A phenylalanine on one of the target's helices lies at the heart of this site, next to an open strand edge and flanked by arginines and glutamates. The target is a Uma2 family endonuclease from a Phycisphaerae bacterium, and the binder is a 70-residue minibinder. All structures and outcomes here come from computational prediction, and none has been confirmed by experiment.

Target sequence: MGPPAEKRLYSIAEYLKLEEKAKDKHEFHDGEILAMAGGSYEQSRIKTNLIVALGNRLRRGPCAPLDSDMRIRIHRRVDYVYPDASILCGPPEFDPDDRKRTTIVNPRVIFEVLSDSTEAHDRGEKFSLYREIPTMQEYVLISQRRPRVEVFYRQDDGSWLLTHFSELTAVARLRSVEIDLPLAELYTGVDFNPDPGVQHSAASAK

Starting binder: MRLHYSRIDENTEEFILEDGGSILRIRYTRDDDDDDGSSTWKLVVLSDDDFNSEDESLAFNFVFAFIERR

Predicted starting complex, target first:
Amino acid sequence: MGPPAEKRLYSIAEYLKLEEKAKDKHEFHDGEILAMAGGSYEQSRIKTNLIVALGNRLRRGPCAPLDSDMRIRIHRRVDYVYPDASILCGPPEFDPDDRKRTTIVNPRVIFEVLSDSTEAHDRGEKFSLYREIPTMQEYVLISQRRPRVEVFYRQDDGSWLLTHFSELTAVARLRSVEIDLPLAELYTGVDFNPDPGVQHSAASAK
Amino acid sequence: MRLHYSRIDENTEEFILEDGGSILRIRYTRDDDDDDGSSTWKLVVLSDDDFNSEDESLAFNFVFAFIERR
């Protein structure tokens, strides 16, 4: 069932109809429907810590965090994605092809918690895609393998300022929403060297 | 596709990708202000409108790997 299977290209309408009925999330990339992999315990902890940290800092302002169930359409391409988190400022703008208020087009910030197996590949592909979103001012990558947050900040001249934060004591500044995210808070309860083998041989054989 | 790397000066490096007459230029300049435990680069990306998106993704992967090792 891998990627070498013969291509089937779907229209946007077909994807949206299928996704409405699906049990699991799928991204859409120029006619291709791709299942999203499940995440690790550590990734789930980071995503939860992130949403809590964002909620506490954005509570009464014009911006709000959105979780990984918020679908985003990239206007200049034919892609539908589910980032691990996003920040929306002001009213949502919805994708005209999706009339159910389930797809926005105007995030200000996008967050991705990097997988431990495809980290390098995901960084370039995701940046190339997300920078096409004209409202996006910041793109934030969070490693699950070590304390590391990377912030891409879009500048007025079209360049990007890339800042790396590499210690638990560091504080990542998100300039577009004027908040500070301490790495220690994002990584609360995260084990960077989890024991992968303790319980796997006892799994049921379903 | 052809990839050119050059060091412009002690803080600035550049990748240029050529594919079928289309050009993608990625220049990054280290702005080292690590008093707060951070490292910063300014990234300038200029591409022809018809540059292939898969090649663009590959170029960013190369650049980010170089930056990470710095």

Initially, the binder's fourth strand pairs with the backbone of target Trp160, Leu162 and His164, while its helix sets Phe60 and Phe64 against that central phenylalanine, Phe127. Each step mutates the working design, the best so far, and is judged against it.

## Step 1: Position 53

Ser53 to Arg, in the binder's helix, improves the modelled interface. Serine only grazes target Arg77 and Ser128, whereas arginine reaches a salt bridge with target Glu132 and lies against Arg77. The bridge probably outweighs the repulsion between the arginines. Arg53 joins the working design.

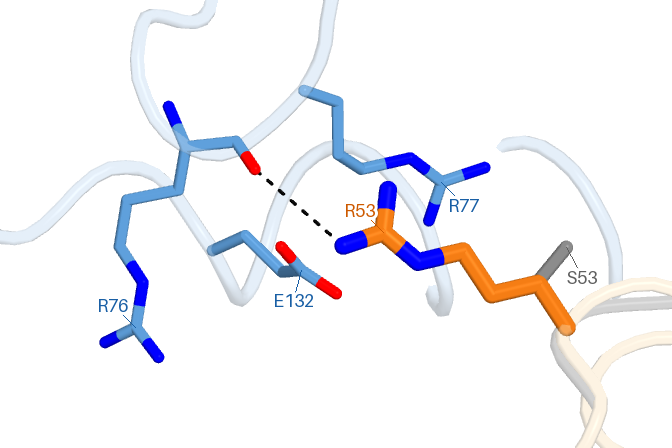
Ser53 to Arg beside target Arg76, Arg77 and Glu132, with the old side chain gray, the new one orange and target residues blue. Here and below, any dashes link polar atoms that lie close in one sampled model; the description keeps to bonds found in a majority of the models.

## Step 2: Positions 37, 39, 54 and 61

With Gly37 to Ala, Ser39 to Pro, Glu54 to Lys and Asn61 to Ser, the modelled interface deteriorates sharply, and the binder cannot be placed reliably. Ser39 pairs with the backbone of target His164, so proline, which lacks an amide hydrogen, may disrupt the strand. Asn61's hydrogen bond to target Gly124 is also at risk.

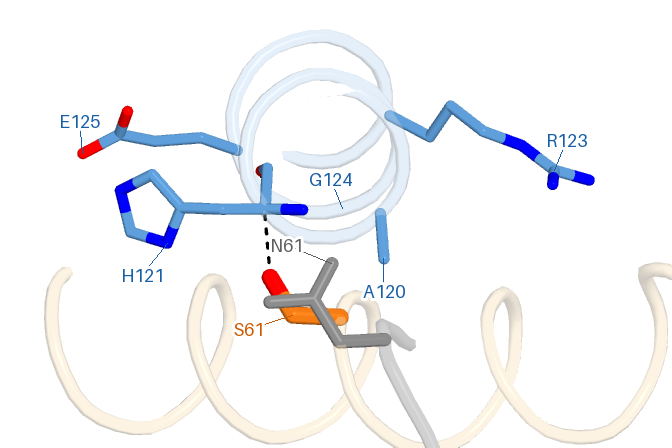
Asn61 to Ser near target Ala120, His121, Gly124 and Glu125.

## Step 3: Positions 43, 53, 60 and 64

Leu43 to Phe, Arg53 to Gln, Phe60 to Trp and Phe64 to Tyr make the modelled interface deteriorate severely, leaving no trustworthy arrangement. The larger rings may crowd the area around target Phe127, and glutamine cannot keep the salt bridge to target Glu132.

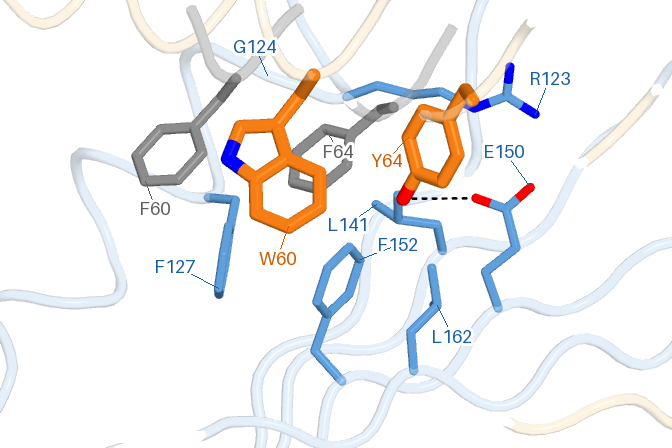
Phe64 to Tyr and Phe60 to Trp around target Phe127, Phe152 and Leu162.

## Step 4: Position 56

The modelled interface deteriorates greatly with Glu56 to Tyr alone. From the binder's helix, glutamate forms a hydrogen bond with target Ser128 and a salt bridge with target Arg131. With tyrosine the binder's position becomes uncertain, suggesting that this spot needs the negative charge, the smaller side chain, or both.

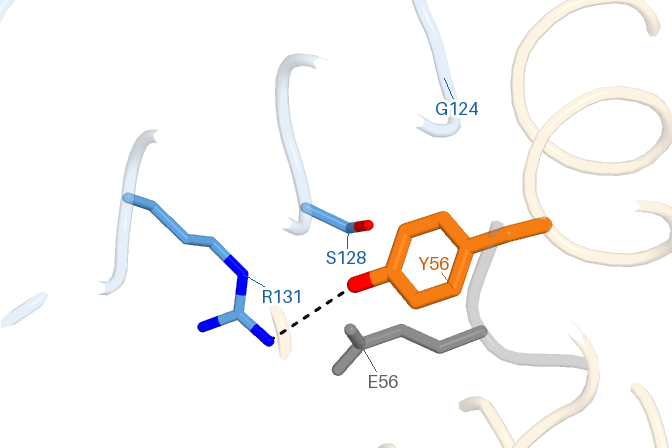
Glu56 to Tyr with target Gly124, Ser128 and Arg131.

## Step 5: Positions 37 and 43

Gly37 to Ala in a loop accompanies Leu43 to Met in the strand, and the modelled interface deteriorates markedly. Alanine gains a backbone hydrogen bond with target Ser166, and methionine meets target Phe127, Phe152 and Trp160. Although binder Phe64 loses touch with target Leu162, the contacts do not explain so large a decline.

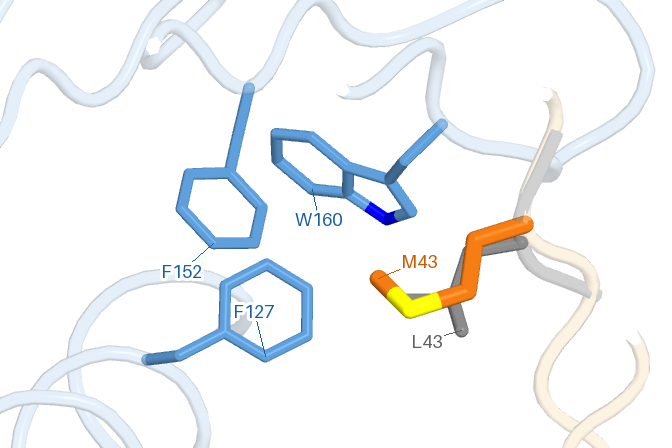
Leu43 to Met among target Phe127, Phe152 and Trp160.

## Step 6: Positions 65 and 67

After Ala65 to Asp and Ile67 to Val, the modelled interface deteriorates steeply. Contacts reveal little: aspartate brushes target Ala120 where alanine has no lasting partner, and valine keeps isoleucine's contact with target His164. Both new residues are poorer helix formers, which may unsettle the binder's helix.

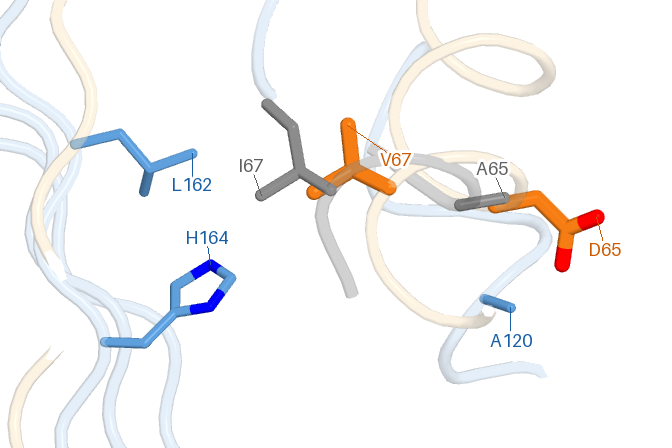
Ile67 to Val and Ala65 to Asp near target Ala120, Leu162 and His164.

## Step 7: Positions 42, 60, 64 and 68

This step combines Lys42 to Tyr, Phe60 to Tyr, Phe64 to Ser and Glu68 to Gln; the modelled interface deteriorates drastically, with no dependable placement. The mutations remove the charges linking Lys42 to target Asp157 and Glu68 to target Arg123 and Arg146. They also make the face covering target Phe127 more polar. Any of these changes could contribute.

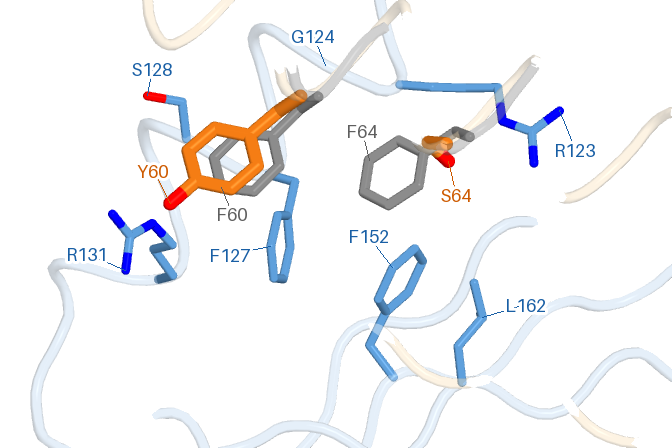
Phe60 to Tyr and Phe64 to Ser, laid onto the earlier design's pose, with target Phe127, Arg131 and Phe152.

## Step 8: Positions 39, 43, 53 and 68

Under Ser39 to Thr, Leu43 to Met, Arg53 to Phe and Glu68 to Ala, the modelled interface deteriorates. Strand pairing survives, and Phe53 rests against target Arg77, Ser128 and Leu129. However, the salt bridges from binder positions 53 and 68 disappear, and the new nonpolar contacts may not compensate.

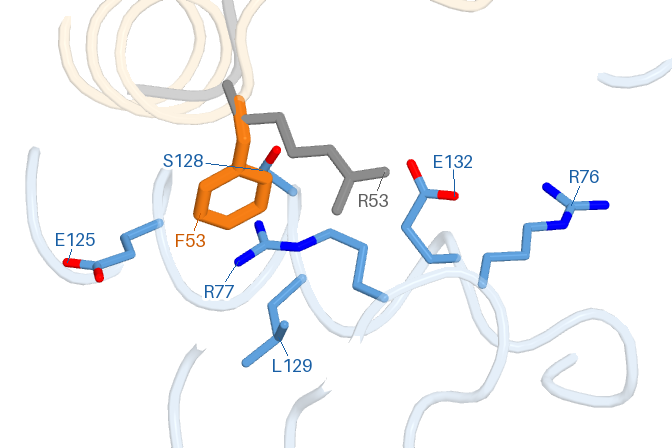
Arg53 to Phe beside target Arg77, Ser128, Leu129 and Glu132.

## Step 9: Position 43

Leu43 to His is enough to make the modelled interface deteriorate sharply. Leucine's backbone pairs with target Trp160, near the target's hydrophobic Phe127, Phe152 and Leu162. Histidine yields no reliable complex, plausibly because its polar ring finds no hydrogen-bond partner there.

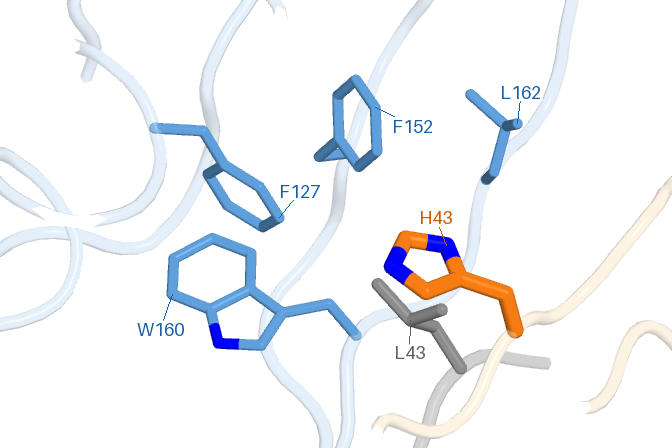
Leu43 to His with target Phe127, Phe152, Trp160 and Leu162.

## Step 10: Positions 37 and 57

When Gly37 to Ala is paired with Ser57 to Gly, the modelled interface deteriorates. Alanine again bonds to the backbone of target Ser166, while glycine only skims target Glu125, which serine leans against. These modest shifts do not identify a cause. The working design still carries only Ser53 to Arg.

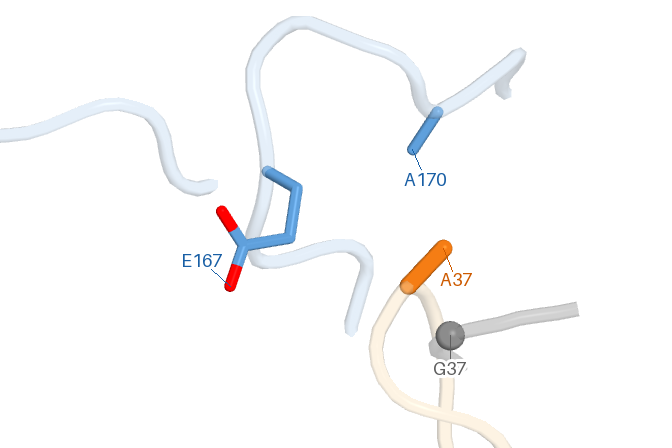
Gly37 to Ala near target Glu167 and Ala170.

## Step 11: Positions 38, 57, 58 and 68

With Ser38 to Val, Ser57 to Gly, Leu58 to Glu and Glu68 to Leu, the modelled interface improves. Valine, which favors strands, may suit target Phe165 better than serine does. Leu68 trades glutamate's salt bridges for close contact with target Arg123 and His164, while Gly57 and Glu58 touch the target only lightly. No mutation can be credited alone, and all four enter the working design.

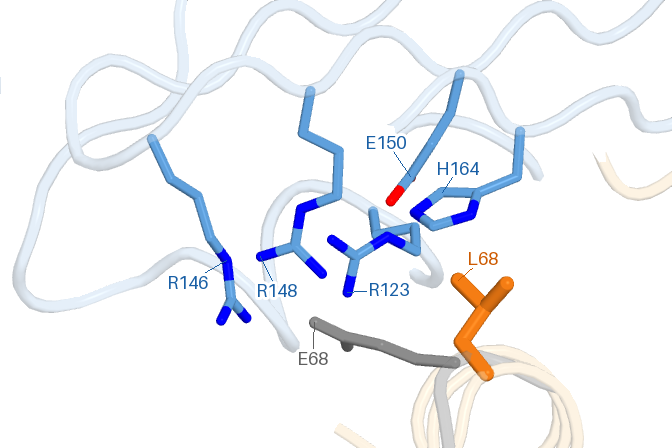
Glu68 to Leu among target Arg123, Arg146, Arg148, Glu150 and His164.

## Step 12: Positions 61 and 70

Asn61 to His and Arg70 to Met together improve the modelled interface. In the working design, Asn61 hydrogen-bonds to target His121, Gly124 and Glu125; histidine instead sits against target Ala120. At the binder's tail, Arg70 has no stable partner, whereas methionine lies along target Arg123 and Arg148. Removing a positive charge near these arginines may help. Both mutations are carried forward.

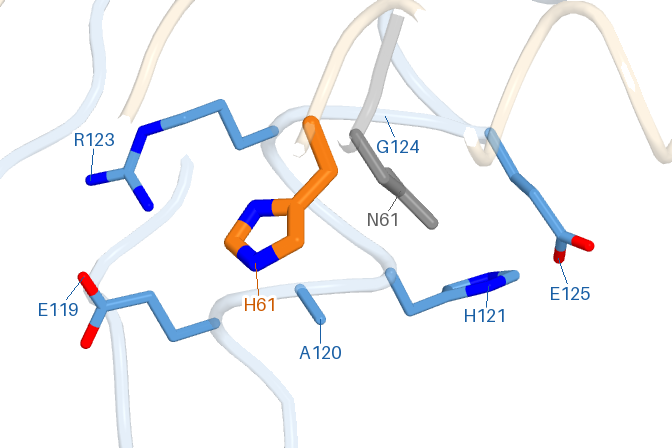
Asn61 to His near target Ala120, His121, Gly124 and Glu125.

## Step 13: Positions 43, 44, 56 and 70

Following Leu43 to Gln, Val44 to Leu, Glu56 to Val and Met70 to Thr, the modelled interface deteriorates severely, and the binder has no settled position. Leu43 now nestles against target Phe152, Trp160 and Leu162, probably a poor setting for glutamine. Valine also cannot replace Glu56's salt bridge to target Arg131. Both concerns echo the earlier single mutations at these positions.

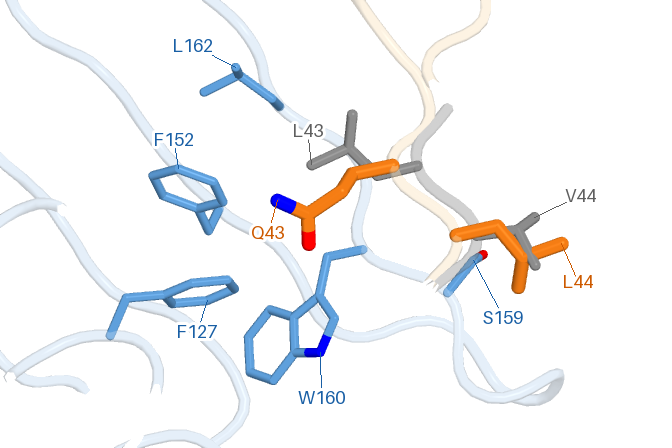
Leu43 to Gln and Val44 to Leu with target Phe152, Ser159, Trp160 and Leu162.

## Step 14: Positions 37, 54, 64 and 68

Gly37 to Val, Glu54 to Gln, Phe64 to Tyr and Leu68 to Pro cause the modelled interface to deteriorate greatly, with no credible docking geometry. Proline may distort the helix where Leu68 meets target Glu150 and His164. Tyrosine may also push a hydroxyl against target Phe127 and Phe152, though the effects cannot be separated.

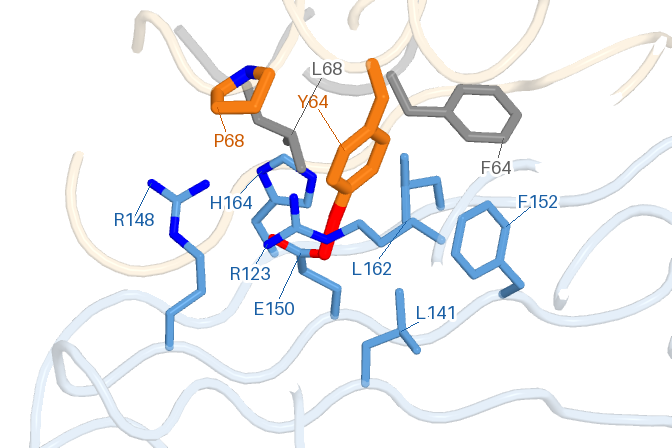
Phe64 to Tyr and Leu68 to Pro near target Arg123, Glu150, Phe152 and His164.

## Step 15: Positions 43 and 61

Leu43 to Met comes with His61 to Gly, and the modelled interface deteriorates. Methionine stays beside target Trp160 but exchanges target Phe152 and Leu162 for Phe127. Glycine largely gives up the contact with target Ala120 and may loosen the binder's helix.

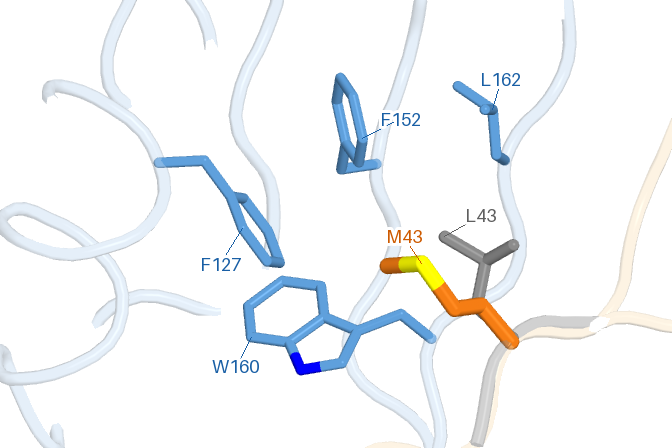
Leu43 to Met beside target Phe127, Phe152, Trp160 and Leu162.

## Step 16: Position 39

With Ser39 to Asp, the modelled interface deteriorates. The backbone bond to target His164 persists, so the contacts offer no clear explanation, although aspartate's low preference for strands might matter. Serine stays.

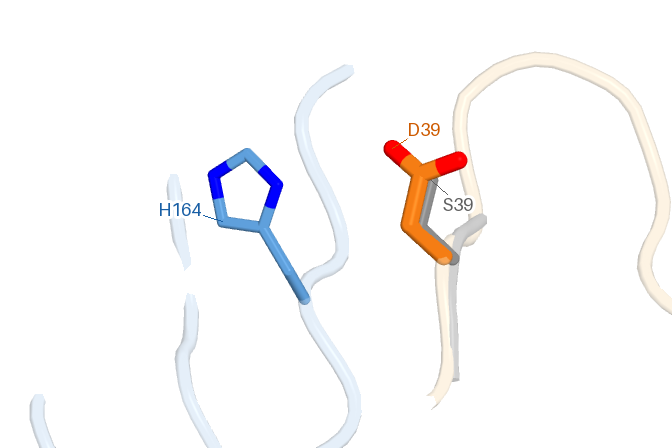
Ser39 to Asp opposite target His164.

## What this target wants

The best design is the working design from step 12, whose modelled interface is confidently predicted and greatly improved over the start. It carries Ser38 to Val, Ser53 to Arg, Ser57 to Gly, Leu58 to Glu, Asn61 to His, Glu68 to Leu and Arg70 to Met.

Final binder: MRLHYSRIDENTEEFILEDGGSILRIRYTRDDDDDDGVSTWKLVVLSDDDFNREDEGEAFHFVFAFILRM

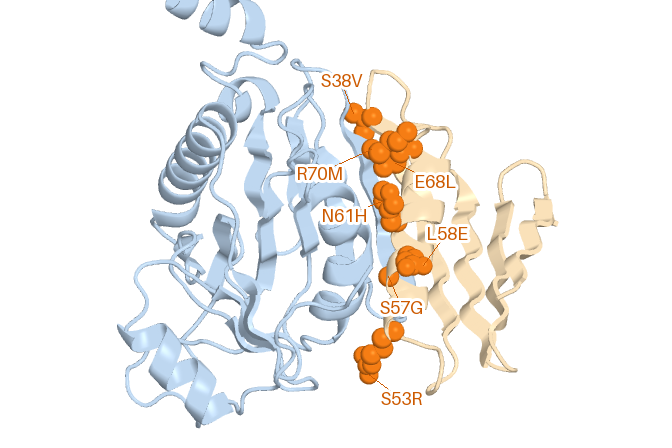
The whole final complex, with the target pale blue, the binder pale orange and side chains that differ from the start as orange spheres.

The predictions favor a binder strand whose positions 39, 41 and 43 pair with target His164, Leu162 and Trp160. Beside it, binder Leu43, Phe60 and Phe64 cover the hydrophobic patch around target Phe127 and Phe152. At the rim, they favor complementary charges: Arg53 for target Glu132 and Glu56 for target Arg131, each supported by a single mutation, with Lys42 retained opposite target Asp157. Nonpolar residues at binder positions 38, 68 and 70 and histidine at 61 also appear suitable, though their support comes only from combined mutations.

The predictions disfavor histidine at binder position 43, tyrosine at 56 and aspartate at 39. Less directly, they argue against methionine at 43, replacing Gly37, Phe60 or Phe64, and putting proline in the contacting strand or helix.